Student: The target is a methyltransferase type 11 domain-containing protein from a Rhodospirillaceae bacterium, possibly just one domain of it. Its site spans strands, helices and loops.

Target sequence: MSDELQNLTYAPEIFQVENLEEAKSIILTPEGESSTEERWEKETPYLRDEILKFLEPAKDTLLLDFGCGVGRMAKALIEISGCRVIGVDISQPMRQFAPGYVNSPHFSICSPEVVRALIDNGLQVDCAIAIWILQHCPNVEDEIAMLKSLLKPGGRLFVCNSLQAAVPTDVGWVDTGFDVKSLLAENLEEISRERLSPDHVVPLLSATGFMGKYQKKED

Starting minibinder, 66 residues: MEEEIERELEEIAEILDRGDGSEEELVKIYFEVIEILEEGISPELVDMGFELLRRISVQLEEIYRR

Here is the predicted structure of the unmutated complex.
């Protein structure tokens, strides 16, 4: 079993899109009887409010949105707090559409290769979010280590994630077996980890997802 | 003070306009813009700074694609 998983090829091309509507559908796939629009409208304010409550960003706060897509959460956070956001997304079309969607001078976006180079040269942020992204990372340990190094001492990370991995490969979506919640708690202080509210997300996501709140150790 | 900051941002824009910056130079000016943004400057200069970050990111991406 594990040897066969080692032969799979990561295939992020499934995140390529040609327009904004297609981008929204990839970010929030329909679940059960809920449409993409219904998930977008119901889930976004819920997560925004939880993020705002935990991270408490201000106008001078620098926040990294890891796996930002078209900037759904970045837009929501900037509108309320006025914070500054650097988005990161592997999809070049998402990076092309996001500035227009977010429509804010407080938002910029870069590829994973660019952000890694900047981190290697000392980039740090006040806080970070990773919303529905870590379950898709083939080497999620590397991404968590990167997020840890990116945070200033005492900096906070908000995660919304599936309990099971769903990594895109040349044979489809594969559960690699990574336990993301345990890896996060091994690298950062876990402040809390909760199920998603069944009042604000579809029952499947409430059963299979979690909201985790983490902090980097003070020096 | 803000006149000096605007001058610095304009100089960075000129580097980007030429389009021949090395990886090392592009990373350096990225951090210069980040430091400027942390200084609590006017909204107009914040807008300029973030536009420069976007432009630097694009040029760095092009280098990594080669």

Tutor: The structures and binding effects are computed rather than measured, so they may be mistaken. Each trial is compared with the working design, the best so far.

Student: In binder helix 3, R54 lies against target S108 and hydrogen-bonds to the F107 backbone. What does R54Q do?

Tutor: It is predicted to improve binding, and joins the working design. Q54 hydrogen-bonds to target S108 and the I109 backbone, so a shorter, neutral amide seems to suit this strand.

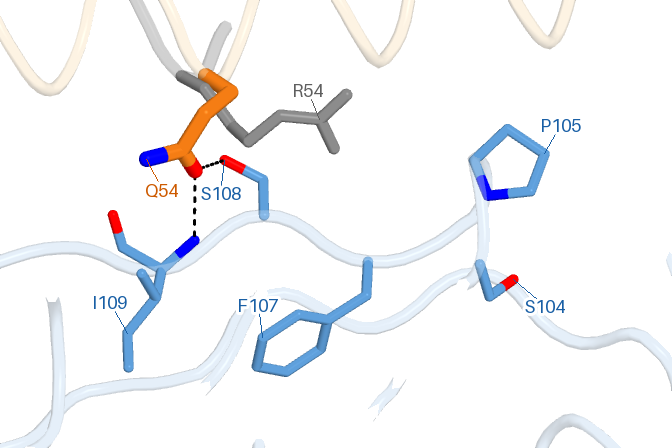
R54Q near target F107, S108 and I109, with the old side chain gray, the new one orange and target residues blue. Here and below, any dashes link polar atoms that lie close in one sampled model; a bond that most other predictions lack is treated as absent in the text.

Student: And F50L+Y64Q? F50 covers target L62, R84, V85 and H106 through S108, while Y64 meets E113, V114 and A117.

Tutor: The pair is predicted to be severely damaging and is dropped. No reliable bound arrangement emerges. Losing both rings probably removes much of the packing, but neither mutation can be blamed alone.

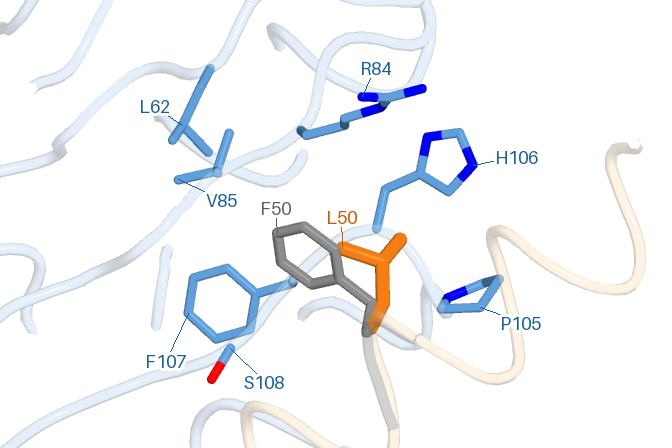
F50L overlaid on the earlier design's pose, near target L62, R84 and H106.

Student: F50S+L53S changes that same phenylalanine, plus a leucine that grazes target S108. What follows?

Tutor: This is predicted to impair binding, so neither stays. S50 hydrogen-bonds to the target's P105 backbone, probably a poor substitute for the ring's broad contact. Binder Q54 also loses its hydrogen bond to S108.

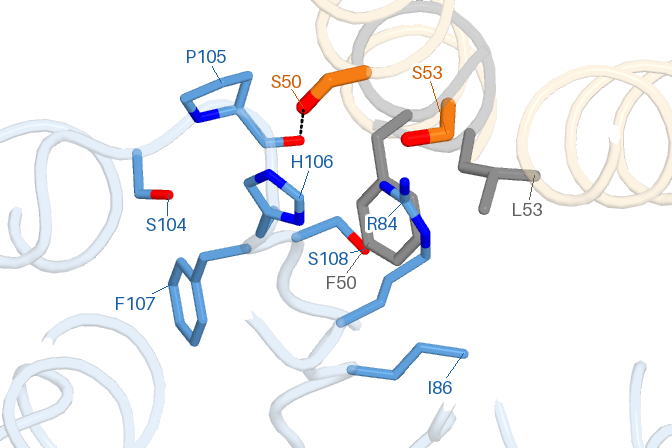
F50S+L53S near target R84, P105 and S108.

Student: What about V27I+S57A? V27, in helix 2, touches target N121, and S57 hydrogen-bonds to the I109 backbone.

Tutor: Together they are predicted to be advantageous, and both carry forward. I27 still meets N121, while A57 gives up the hydrogen bond and only brushes the target. The contacts don't explain the gain, though alanine's preference for helices might contribute.

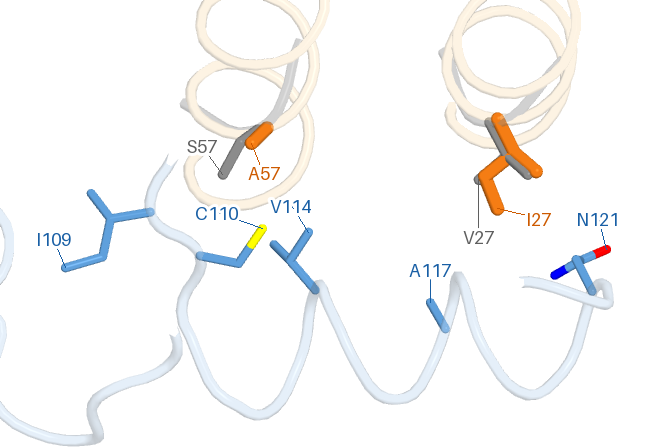
V27I+S57A near target I109, C110 and N121.

Student: How does F50M+Q54R fare? It replaces the ring over target R84 and H106, and the amide bonded to S108 and I109.

Tutor: It is predicted to be tolerated, without gain, so the working design stands. M50 still reaches R84 and H106, and R54 makes a backbone hydrogen bond with S108. New contacts from binder I34 and V46 may offset the narrower packing.

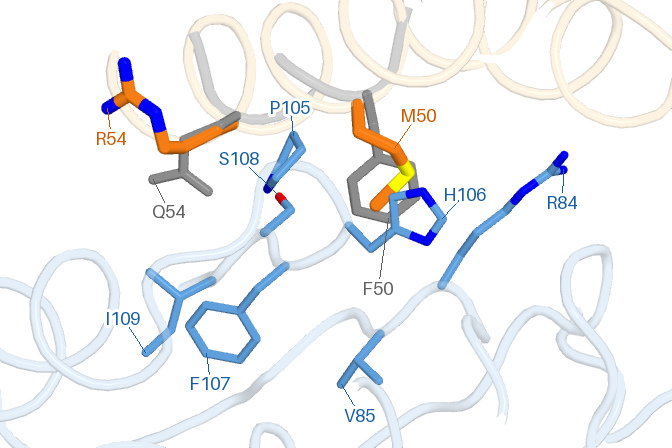
F50M+Q54R near target R84, H106 and S108.

Student: Binder L53 only skims target S108. What happens with L53F?

Tutor: Binding is predicted to be impaired, and leucine stays. The ring hardly reaches S108 either, and binder Q54 loses its packing there, so the bulk may disturb a neighbor for no return.

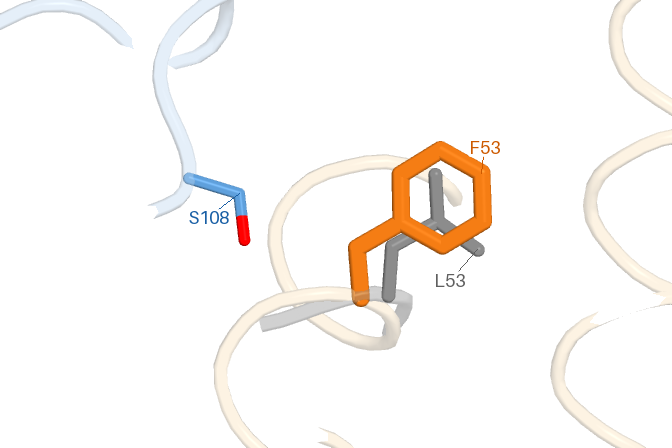
L53F beside target S108.

Student: And E38Y, where the glutamate makes only faint contact with target K152?

Tutor: Predicted binding is about the same, and the mutation isn't kept. Y38 hydrogen-bonds to target D126 and K152, but such bonds may simply replace bonds to water.

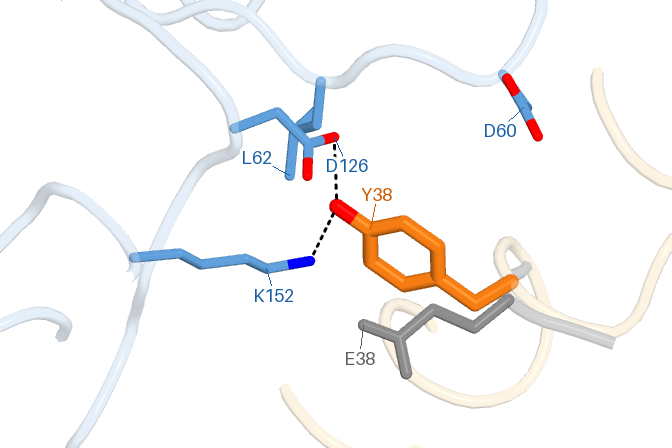
E38Y near target D126 and K152.

Student: Next is F31L+P43E. F31 rests against target L118, N121, G122 and L123, while P43 has no consistent partner.

Tutor: The combination is predicted to improve binding, and both enter the working design. L31 retains N121 and L123, while E43 forms a salt bridge with target K59 and a hydrogen bond to H106. Binder I27 gains target L118, and I34 gains L62 and L123. A closer fit of helix 2, the new polar contacts, or both could be responsible.

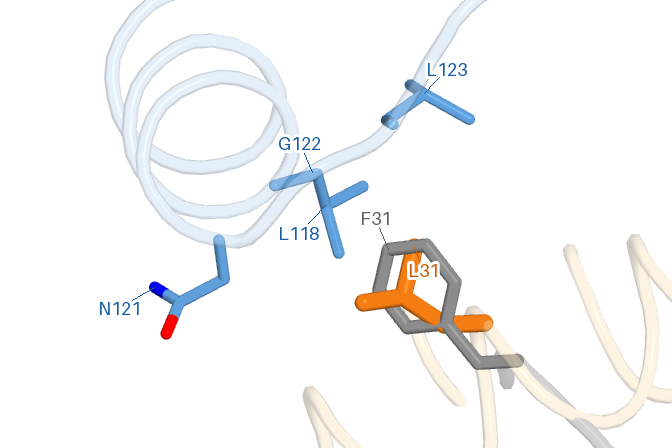
F31L near target L118, N121 and L123.

Student: What of I34F+Q54N? I34 now touches target L62 and L123, and Q54 bonds to S108 and I109.

Tutor: That is predicted to be damaging and is set aside. F34 adds target I86 and Q124, and N54 keeps the hydrogen bonds, so the contacts offer no clear explanation. The larger ring or shorter amide might introduce strain.

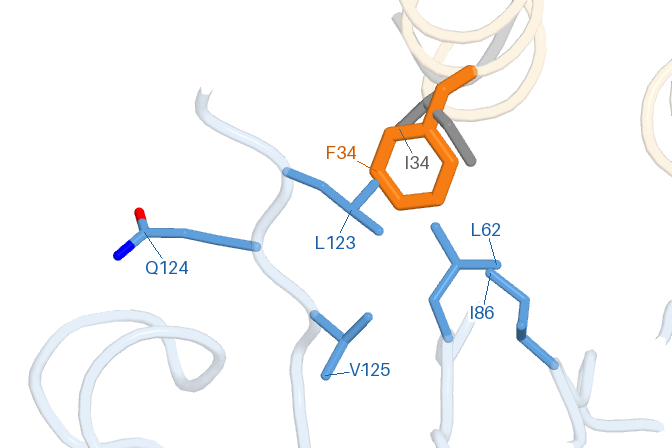
I34F near target L62, I86 and L123.

Student: E43R reverses the charge facing target K59 and H106. What is the effect?

Tutor: It is predicted to be tolerated, with little change, and E43 remains. R43 finds no lasting partner, while binder V46 and D47 pick up H106. They may compensate, or the salt bridge may be worth little.

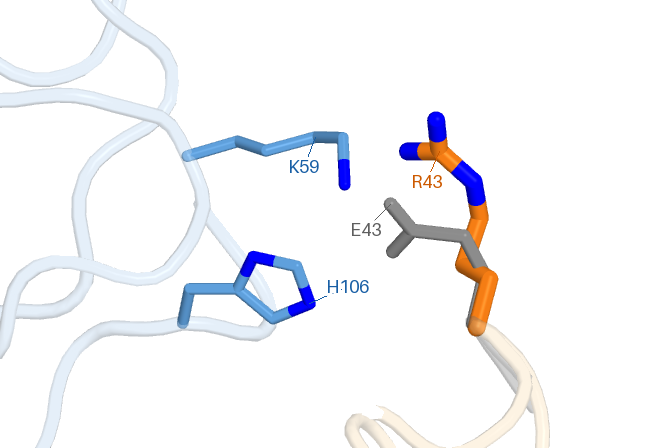
E43R near target K59 and H106.

Student: And Y30I+L31A? Y30 leans on target L118, and L31 on N121 and L123.

Tutor: These are predicted to impair binding and are discarded. I30 reaches L118 and N121, but A31 scarcely meets the target, and binder I27 loses both its partners. Smaller side chains probably loosen this patch.

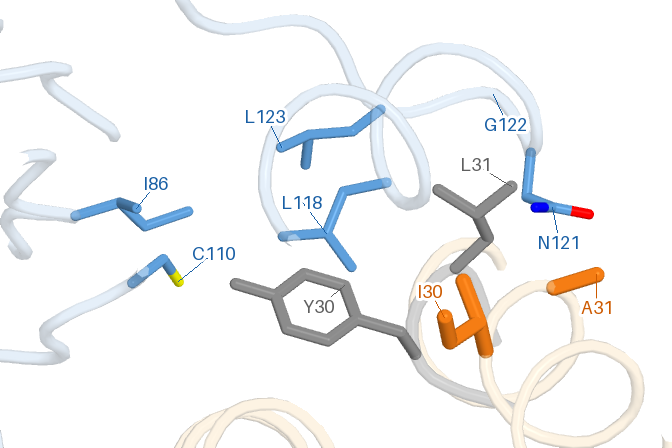
Y30I+L31A near target L118, N121 and L123.

Student: Binder D47 sits against target P105. What does D47E bring?

Tutor: No real change in predicted binding, so D47 stays. E47 still touches P105. Binder E43 loses its salt bridge to target K59, again suggesting that this pairing is dispensable.

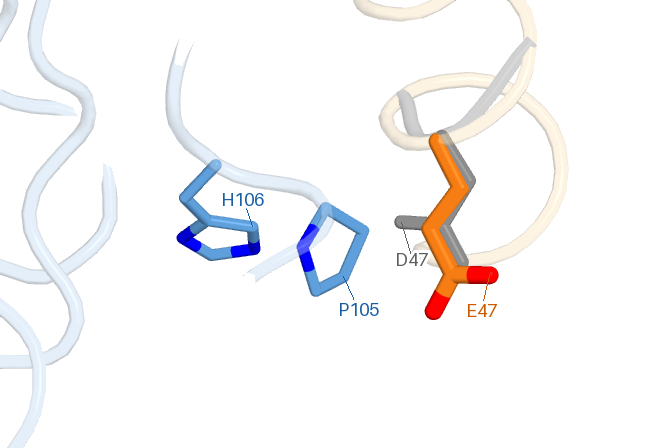
D47E near target P105 and H106.

Student: What about Y30I alone, replacing the ring against target L118?

Tutor: It is predicted to impair binding greatly, and tyrosine is retained. I30 still meets L118, but binder I27 loses that contact, I34 loses target L62, and Q54 loses its hydrogen bond to S108. The ring may help seat both helices. Why the loss is milder alongside L31A is unclear.

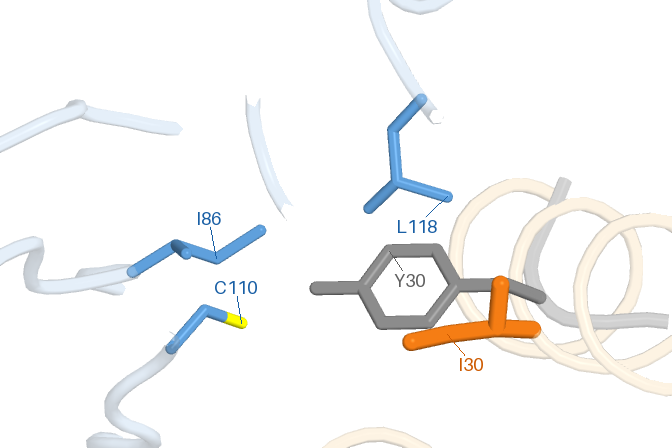
Y30I near target I86, C110 and L118.

Student: Binder E61 forms a salt bridge with target R95. How does E61D compare?

Tutor: The shorter acid is predicted to be neutral and isn't adopted. D61 keeps the bridge and hydrogen-bonds to target S111, but also approaches the negative E113, which may cancel any benefit.

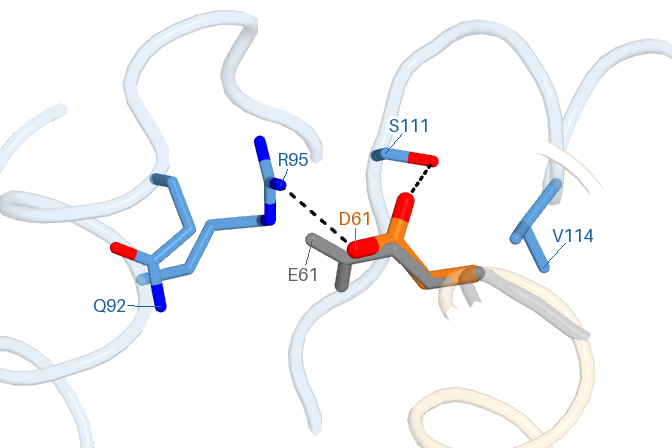
E61D near target R95 and S111.

Student: And E38V+A57P? In the working design, E38 has a salt bridge to target K152, and A57 lightly brushes I109, C110 and V114.

Tutor: This trial is predicted to be damaging, and neither mutation is kept. V38 loses the bridge, P57 presses against C110, and binder Q54 loses its hydrogen bond to S108. Proline, lacking a backbone NH, may distort helix 3.

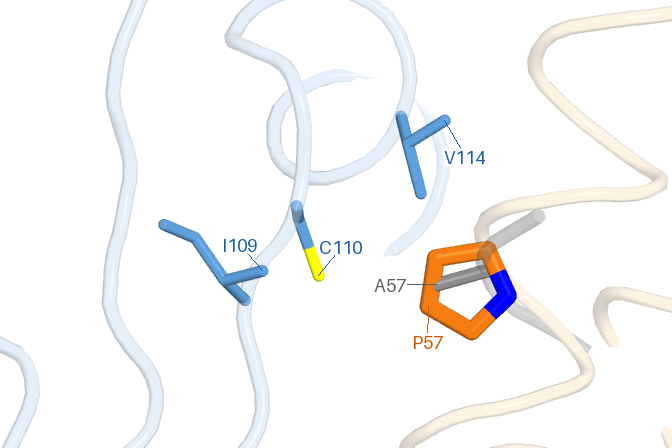
A57P near target I109, C110 and V114.

Student: What if those same residues change as E38A+A57P?

Tutor: That too is predicted to impair binding and is left out. The bridge goes, P57 meets target C110, and binder Q54 trades its hydrogen bonds for one to the F107 backbone. Proline is the likelier cause, since E38Y is tolerated, but that result comes from an earlier design lacking the bridge.

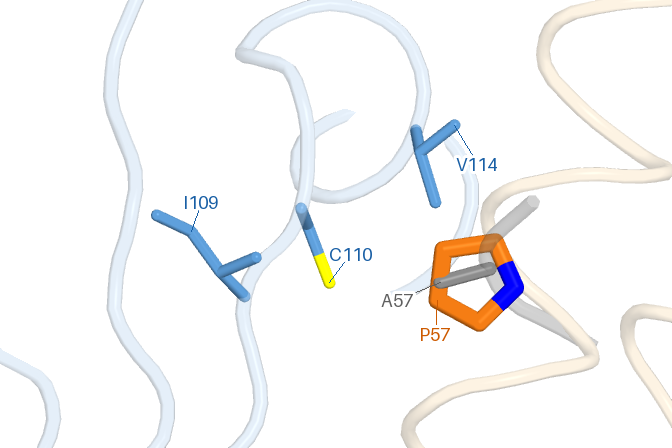
A57P, from E38A+A57P, near target I109, C110 and V114.

Student: How about I34R+L60A? I34 contacts target L62 and L123, and L60 contacts V114.

Tutor: They are predicted to be highly damaging, so the working design holds. R34 instead touches target I86 and hydrogen-bonds to S108, A60 still meets V114, and binder E38 loses its salt bridge. A charge among hydrophobic residues is plausibly costly, though trimming L60 could also contribute.

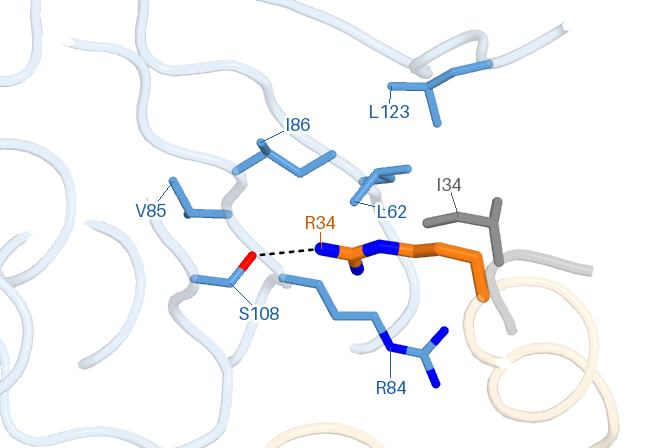
I34R near target L62, I86, S108 and L123.

Student: Which design is best overall?

Tutor: The one carrying V27I+F31L+P43E+R54Q+S57A. It is predicted to bind far better than the start, with a confidently modelled interface.

Final sequence: MEEEIERELEEIAEILDRGDGSEEELIKIYLEVIEILEEGISEELVDMGFELLQRIAVQLEEIYRR

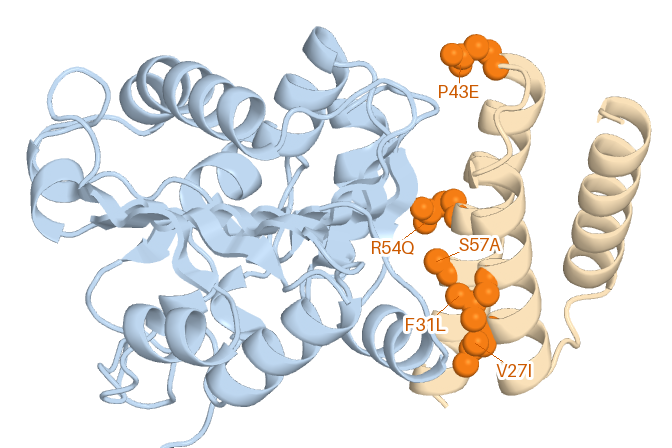
The final complex, with the target pale blue, the binder pale orange and side chains that differ from the start as orange spheres.

Student: So what does this target want from a binder?

Tutor: On helix 2, the predictions favor I27, Y30, L31 and I34 against the target's hydrophobic L62, L118 and L123. The clearest single preference is tyrosine over isoleucine at 30.

On helix 3, they favor a large nonpolar residue at 50 over target R84 and H106: phenylalanine, or perhaps methionine. Glutamine at 54 suits target S108 and I109, and alanine fits at 57. Binder L60 and Y64 cover the target helix around V114, though neither is changed alone, and either acid at 61 pairs with target R95. Binder positions 43 and 47 appear more forgiving.

The predictions argue against phenylalanine at 53. From paired mutations, and so less certainly, they also disfavor proline at 57, leucine or serine at 50, and arginine or phenylalanine at 34.